# Tuning a Minibinder Against a DUF4145 Protein

The starting design is a 72-residue helical minibinder that rests its first and third helices against a DUF4145 domain-containing protein from Acetobacteraceae.

Target: MTLHQAQDFQYDCPCCNAKYVTFGNVMVGEILNQKDIEQMKGKGIRNVSRESQAVATCKNPDCLKMVVFNIFQCTEPHESGPLHFSGSSWHIWKTAPASKKAQASKLLPTDVRQCMLDAEQTLIADVAPRIARSTFRTALDVATNEVLRQNPGCLGEKIPKNLSSRIDMLAKAGLLTTDLKDWAHGVRGITNEDVHTVEPVRKEEAQEIADITRLILTYLFELPERVKLAKAAADAKKAEGNG

Starting design: MSPKEELYKLVGLMEQLLDYKKRKGEEPSEEMKEFVRKAARKVRKAIREGEDLEELVDEMYDNVNEFLDKFF

Predicted starting complex, target first:
């Protein structure tokens, strides 16, 4: 395989998550000829005139990692690709490592899901641990309030303002297990006193609140919603069989 | 979230529960460990062989519920 040097280009780095960072030391692999492209069309890849790979280094001084880019040209391009080589532009369709994106289940209520997407983004962006912990705590605050508002008759009490008391109330109502409650109380950042401390937040602490948040949201929303969906599907199947 | 990502999340949650038991000084039972290993193997096999992942997602949610009911 012959490698050819290409121009620096800008792209989102999948390693450090910097947006539109410069990639340098760009080396492009052998460019496929028309015969190779016809073989690719046989695999269902259409409108591709050329496909190759590039390797380049992220120029973010806090990263400097090499990324592999799978690149292609189209027979009728509608816009220019970000990578330029030998007088042509190339599109990127895949990176190694793959890009990470914030994700949250669609089974979560809309406002809870958005808080969770924001929180997951803090981990992907590798922000300061205090910020990550705060955003996951916000997701828990919104989530626990939402469940208690939906269940006002269960407890006969007003919703507590602090997170740790809301977790206790959920467990008392049978909406969380004792083990999940106990886990949550062992996590720094759950009590209001934790939030007021000036002590540095470690990465491990941010990860721990993220883990318990994901678990609690799964238990409070995703598992019950999935059971409802499974019951509805079973009822619909029974009705089909009877009709 | 894609079905593949959801499957990894669900198996990951059960693995986190095992790890929590160990951190508390409670050794998870062999039944508990095998439950998680079996789920993980099923997910990896389904992904490798290109099986219908949507149906497996439903099954894996049931597995997580069963896991919590049995061991928590």
């Amino acid at each position: 395989m012959t490698l050819h040097q290409a121009q620096d280009f800008q792209y989102d780095c999948p390693c450090c998550n910097a947006k539109y960072v410069t990639f340098g030391n760009v080396m492009v692999g052998e460019i496929l000829n028309q015969k190779d492209i016809e073989q690719m069309k046989g695999k269902g890849i259409r409108n591709v005139s050329r496909e190759s790979q590039a390797v380049a280094t992220c120029k973010n001084p806090d990263c400097l990692k090499m990324v592999v880019f799978n690149i292609f040209q189209c027979t009728e391009p509608h816009e220019s690709g970000p990578l330029h080589f030998s007088g042509s532009s190339w599109h990127i369709w895949k990176t190694a490592p793959a890009s990470k994106k914030a994700q949250a289940s669609k089974l979560l209520p809309t406002d809870v899901r958005q808080c969770m997407l924001d929180a997951e983004q803090t981990l992907i962006a590798d922000v300061a641990p205090r910020i990550a912990r705060s955003t996951f705590r916000t997701a828990l605050d919104v989530a626990t309030n939402e469940v208690l508002r939906q269940n006002p008759g269960c407890l006969g009490e007003k919703i507590p303002k602090n997170l740790s008391s809301r977790i206790d109330m959920l467990a008392k109502a049978g909406l969380l297990t004792t083990d999940l409650k106990d886990w949550a109380h062992g996590v720094r950042g759950i009590t209001n006193e934790d939030v007021h401390t000036v002590e540095p937040v470690r990465k491990e602490e941010a990860q721990e609140i993220a883990d318990i948040t994901r678990l609690i949201l799964t238990y409070l929303f995703e598992l019950p919603e999935r059971v409802k969906l499974a019951k509805a599907a079973a009822d619909a199947k029974k009705a089909e069989g009877n009709g | 979230m894609s079905p593949k990502e959801e499957l990894y999340k669900l198996v990951g949650l059960m693995e986190q529960l095992l790890d929590y038991k160990k951190r508390k000084g409670e050794e998870p039972s062999e039944e508990m460990k095998e439950f998680v290993r079996k789920a993980a193997r099923k997910v990896r096999k389904a992904i490798r062989e290109g099986e219908d992942l949507e149906e497996l997602v439903d099954e894996m949610y049931d597995n997580v519920n069963e896991f919590l009911d049995k061991f928590f």

On binder helix 1, L13, L17 and Y20 cover a patch formed by target W183, R214, L215 and T218, while Q16 hydrogen-bonds to target D211 and K9 pairs with target E222. On helix 3, Y61, V64, N65 and L68 lie along target Y219, E222, L223 and R226.

All structures and binding outcomes here are computed predictions, not measurements. Each round makes one substitution in the parent, the best design so far.

## 1. Q16H

If Q16H is introduced, the predicted verdict is impaired binding. Binder Q16, on helix 1, lies against target D211 and hydrogen-bonds to it. The variant cannot be placed reliably, but a rigid imidazole may be unable to reproduce the flexible amide's fit. Q16 stays.

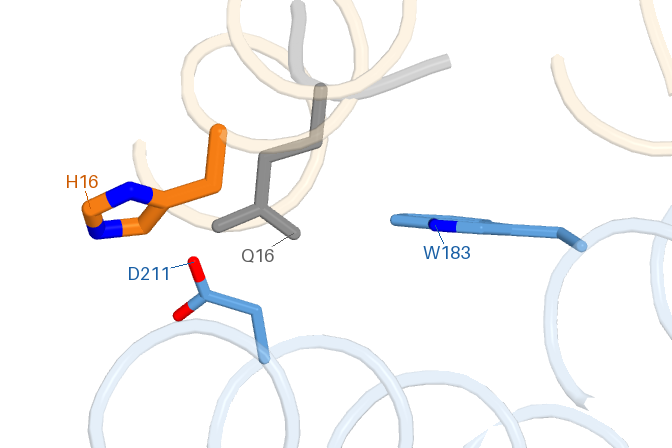
Q16H near target W183 and D211, with the old side chain gray, the new one orange and target residues blue. Dashes in these pictures mark polar contacts in a single prediction; the text goes by what most predictions agree on, which may be fewer bonds.

## 2. Y61E

Compared with the parent, the binder carrying Y61E shows a loss of predicted affinity. On helix 3, Y61 touches target L107, E222, L223 and R226 and hydrogen-bonds to E222. No dependable pose emerges for glutamate, which probably sacrifices the ring's packing while bringing negative charge toward E222. Tyrosine is kept.

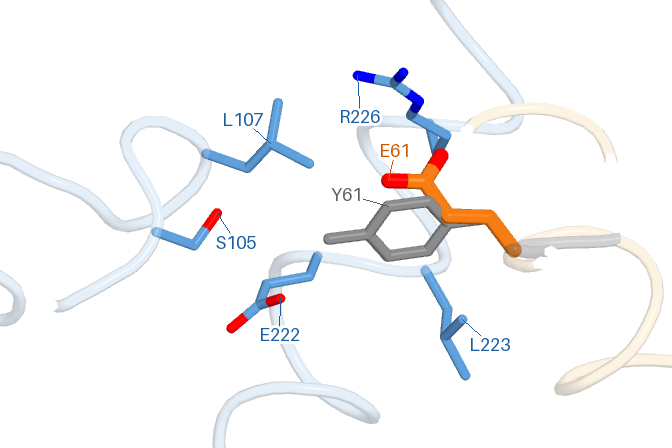
Y61E laid onto the parent's pose, beside target L107, E222, L223 and R226.

## 3. R23M

The affinity forecast for R23M is a decline from the parent. Binder R23, on helix 1, only grazes target W183, and the variant's placement is uncertain. So faint a contact does not explain the loss, though removing a positive charge may matter. The substitution is dropped.

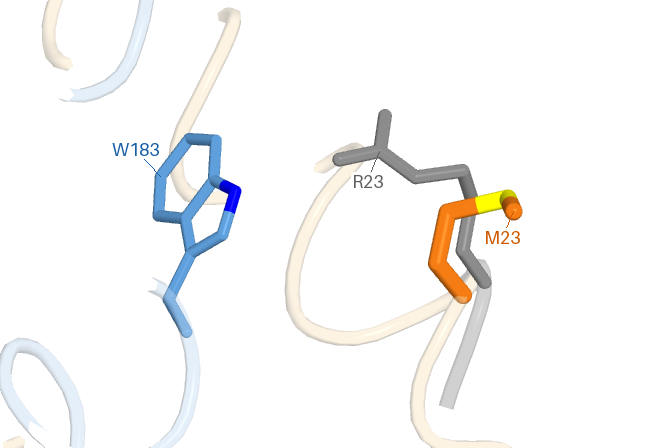
R23M laid onto the parent's pose, near target W183.

## 4. K9R

The K9R form of the binder is predicted to grip the target more tightly, and it becomes the parent. Both side chains make a salt bridge from helix 1 to target E222, but arginine's broad guanidinium may offer better geometry. Elsewhere, binder Y20 gains packing against target E208 and I212, and binder F72 against target W183, while binder M1 leaves target Q103.

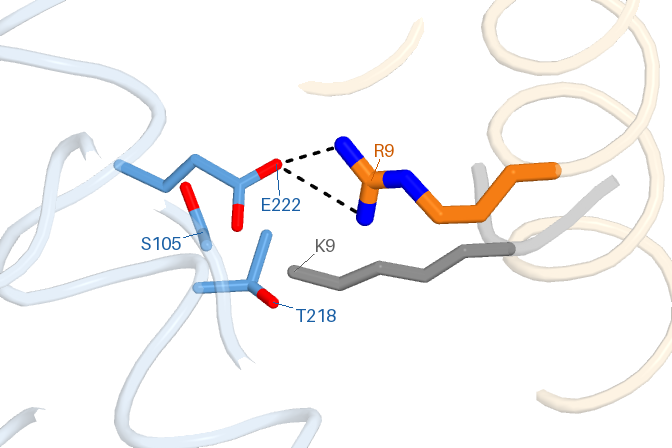
K9R with target S105, T218 and E222.

## 5. Y61K

The sequence containing Y61K is expected to bind more loosely. In this parent, Y61 hydrogen-bonds to target E222 and rests against E222, L223 and R226; the lysine variant has no clear docking position. Since both charges fare poorly, the site probably favors tyrosine's ring and hydroxyl. Y61 remains.

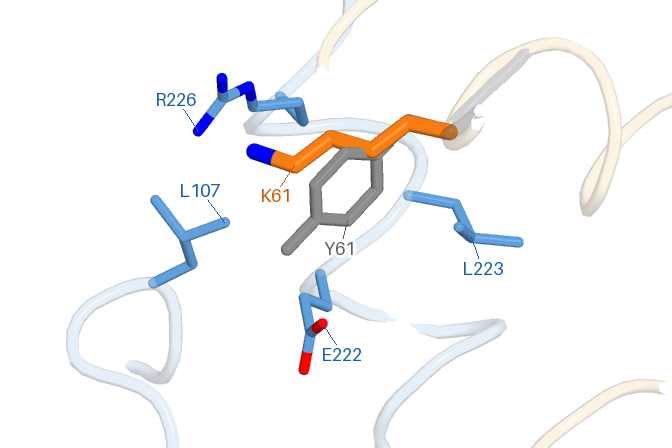
Y61K laid onto the parent's pose, among target L107, E222, L223 and R226.

## 6. L17Q

Introducing L17Q brings a large predicted impairment, so the parent stands. Binder L17 sits on helix 1 against target W183 and L215, and the variant yields no trustworthy complex. Glutamine may push its amide between these nonpolar side chains, where it would shed water without finding good hydrogen-bond partners.

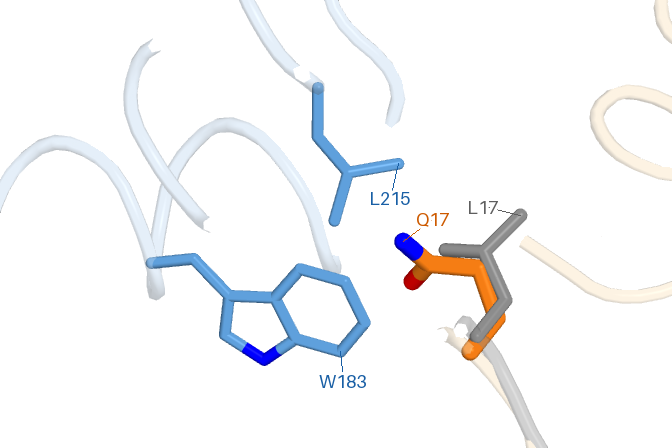
L17Q laid onto the parent's pose, against target W183 and L215.

## 7. R9L

Relative to the parent, the R9L binder shows a steep loss of computed affinity. Leucine cannot replace arginine's salt bridge to target E222, and the binding arrangement becomes uncertain. Together with K9R, this suggests that binder position 9 needs a long, positive side chain. R9 is retained.

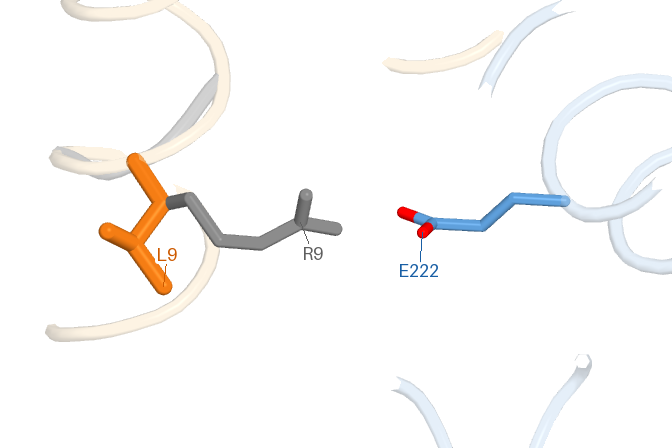
R9L laid onto the parent's pose, beside target E222.

## 8. L68T

For L68T, the affinity prediction is a decline from the parent. Binder L68, on helix 3, leans on target Y219. The variant's contacts are unresolved, but threonine is shorter, more polar and less suited to a helix, so it plausibly covers that ring less well. Leucine stays.

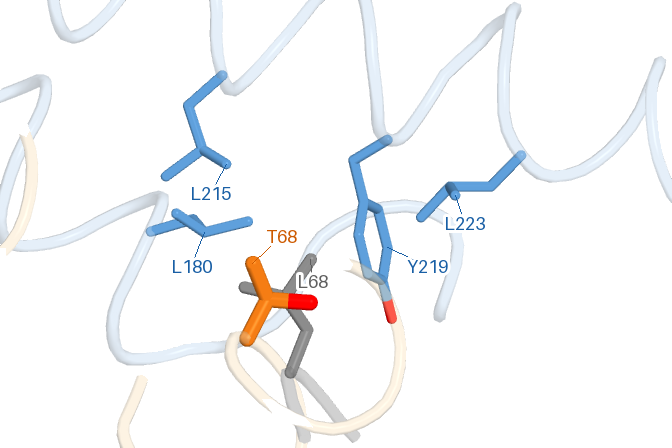
L68T with target L180, L215, Y219 and L223.

## 9. Q16Y

The Q16Y form is modelled as gripping far less tightly and is discarded. Binder Q16 only brushes target D211 in this parent, so losing that contact hardly accounts for the drop, and tyrosine gives no reliable pose. With histidine also unfavorable, bulky rings seem to fit poorly here.

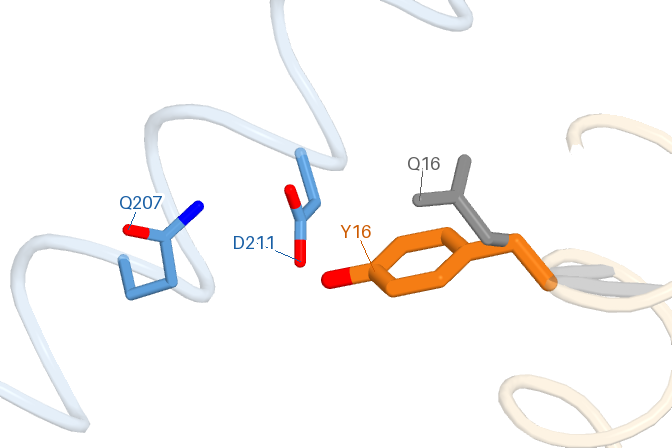
Q16Y laid onto the parent's pose, near target Q207 and D211.

## 10. R23K

The sequence containing R23K is predicted to bind more tightly and is carried forward. Binder R23 now skims target E208 and D211, whereas lysine makes no lasting target contact, so contacts do not explain the gain. Unlike methionine, lysine preserves a positive charge, which may suit this acidic neighborhood.

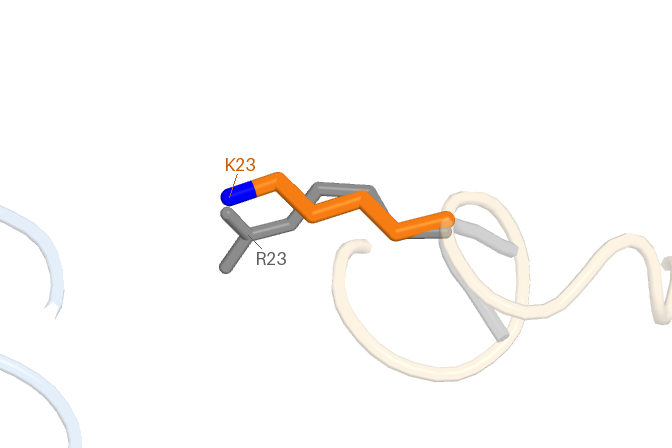
R23K with the old binder laid onto the new pose and no target residue close enough to draw.

## 11. E15P

If E15P is introduced, binding is expected to suffer. Neither residue at this helix 1 position steadily touches the target, yet the binder adopts a different pose. Proline lacks a backbone amide hydrogen and may distort the helix, shifting neighbors that do make contact. E15 is kept.

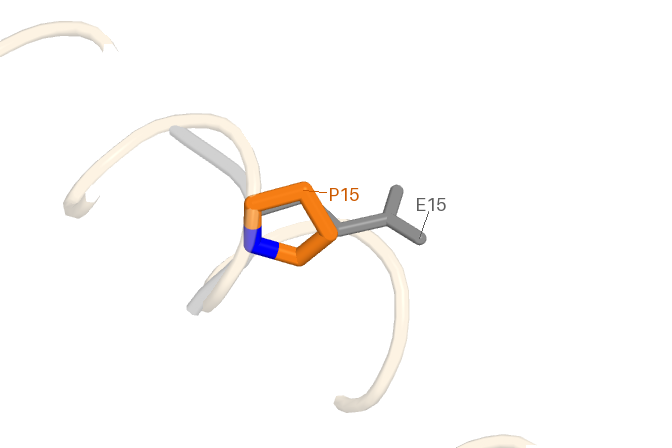
E15P with the old binder laid onto the new pose and no target residue within drawing range.

## 12. R48K

Compared with the parent, the binder carrying R48K shows essentially no change in predicted affinity. Position 48 lies on binder helix 2, and neither side chain holds a persistent target contact. A neutral result fits a swap that preserves charge, and the parent keeps R48.

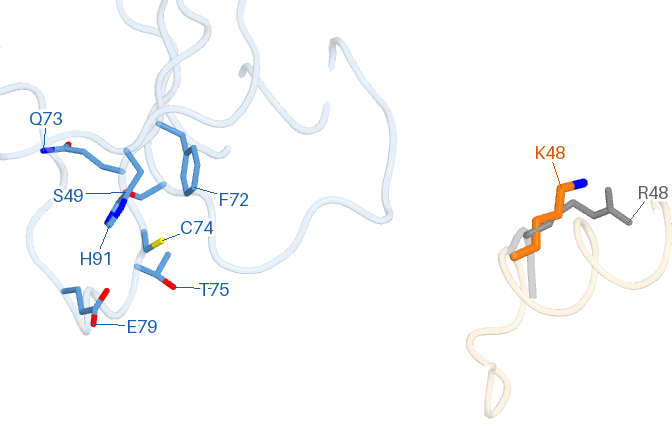
R48K with target S49, F72, Q73, C74, T75, E79 and H91.

## 13. Y61E

The affinity forecast for Y61E, now made alongside R9 and K23, is a sharp decline from the parent. Binder Y61 here contacts only target L223 and R226, and glutamate again leaves the pose undetermined. Because this parent lacks Y61's hydrogen bond to target E222, the ring's packing appears valuable in itself. Y61 stays.

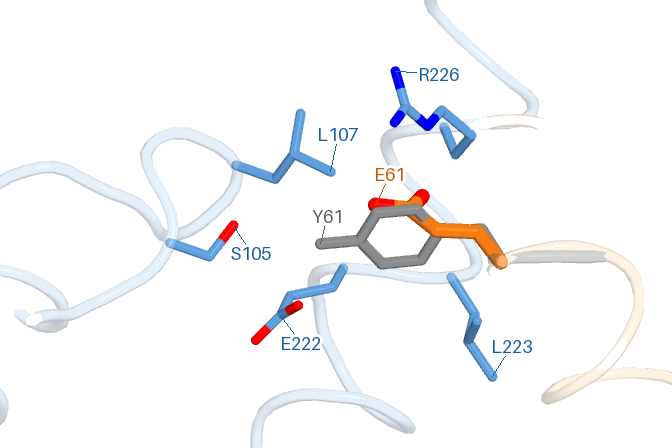
Y61E laid onto the parent's pose, with target S105, L107, E222, L223 and R226.

## 14. N65E

The N65E form is computed to grip more tightly and becomes the parent. On helix 3, glutamate keeps asparagine's contact with target L223 and adds a salt bridge to target R226, a likely source of the gain. Binder E5 also pairs with target K101. Meanwhile, binder K21 loses its bridge to target D179, and binder V64 parts from target L223.

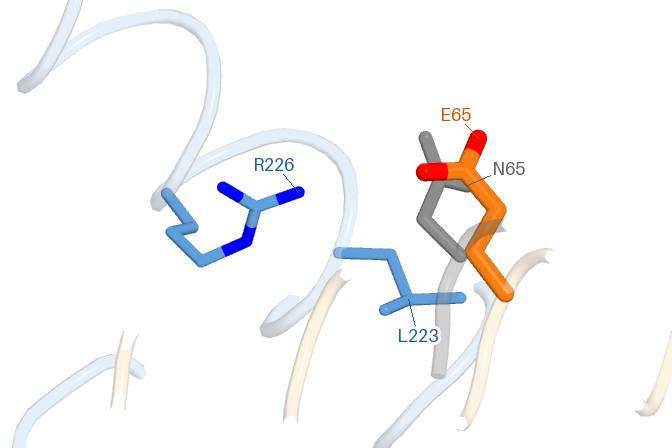
N65E beside target L223 and R226.

## 15. L17P

The sequence containing L17P binds more tightly in the prediction and is adopted. Like leucine, proline nestles against target W183 and L215. Binder Q16 gains a hydrogen bond to target R214, and the backbone of binder F72 gains one to target T177, although binder E6 approaches the like-charged target E222.

Proline usually disrupts helices, but here its compact ring may suit the tryptophan surface and let the binder settle differently.

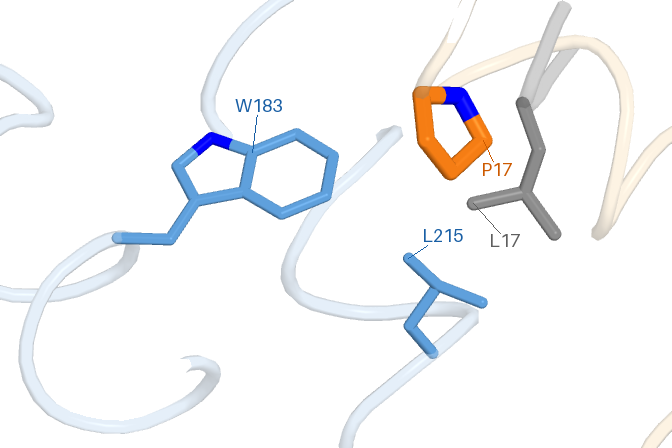
L17P against target W183 and L215.

## 16. P17S

If P17S is introduced, predicted binding is about the same, so P17 stays. Serine makes only glancing contact with target W183 and L215. Binder Q16 gains a hydrogen bond to the backbone of target D211, while binder F72 loses contact with target L180. As a polar residue can match proline, small size may matter more here than hydrophobicity.

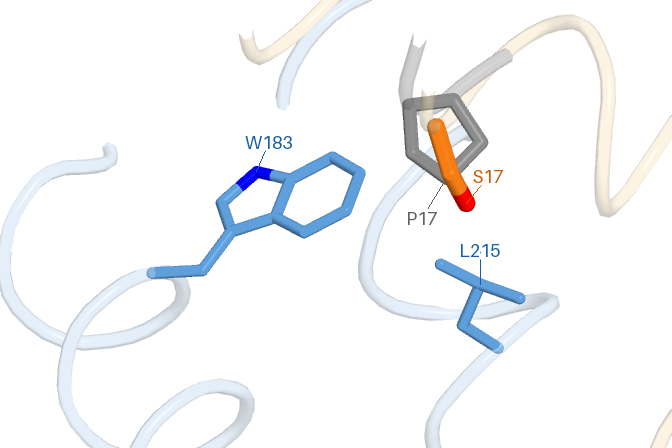
P17S with the old binder laid onto the new pose, near target W183 and L215.

## The final design

The best design carries K9R, L17P, R23K and N65E. It is predicted to bind far better than the starting design, with a confidently modelled interface.

Final design: MSPKEELYRLVGLMEQPLDYKKKKGEEPSEEMKEFVRKAARKVRKAIREGEDLEELVDEMYDNVEEFLDKFF

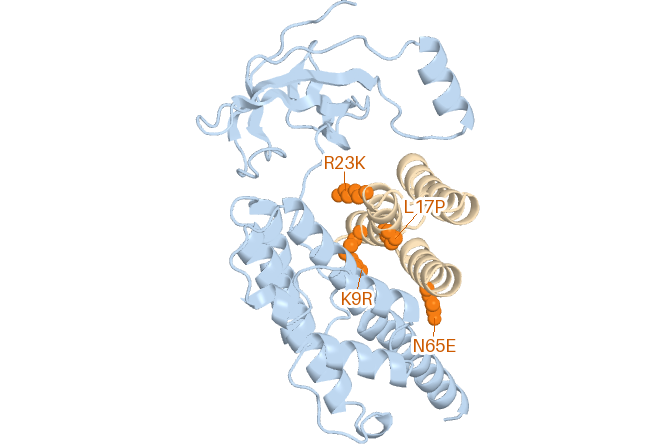
The whole final complex, with the target pale blue, the binder pale orange and side chains that differ from the start as orange spheres.

## What this target wants from a binder

The predictions favor nonpolar packing flanked by matched charges. On binder helix 1, position 9 does best with arginine facing target E222, followed by lysine. Position 17, against target W183 and L215, favors a compact residue, with proline and serine about equal. Glutamine is preferred at 16, and lysine at 23 despite its lack of a steady contact.

On helix 3, the predictions favor tyrosine at 61 beside target E222 and R226, glutamate at 65 to pair with target R226, and leucine at 68 against target Y219. Binder L13, Y20 and F72 supply further packing, and binder E5 and D62 bridge to target K101 and R226 respectively, though no round tests these positions.

The predictions argue against a charged residue at binder position 61, leucine at 9, an aromatic ring at 16, glutamine at 17, methionine at 23 and threonine at 68. Proline has to be judged site by site: it is disfavored at 15, yet favored at 17, where its ring meets the target's tryptophan.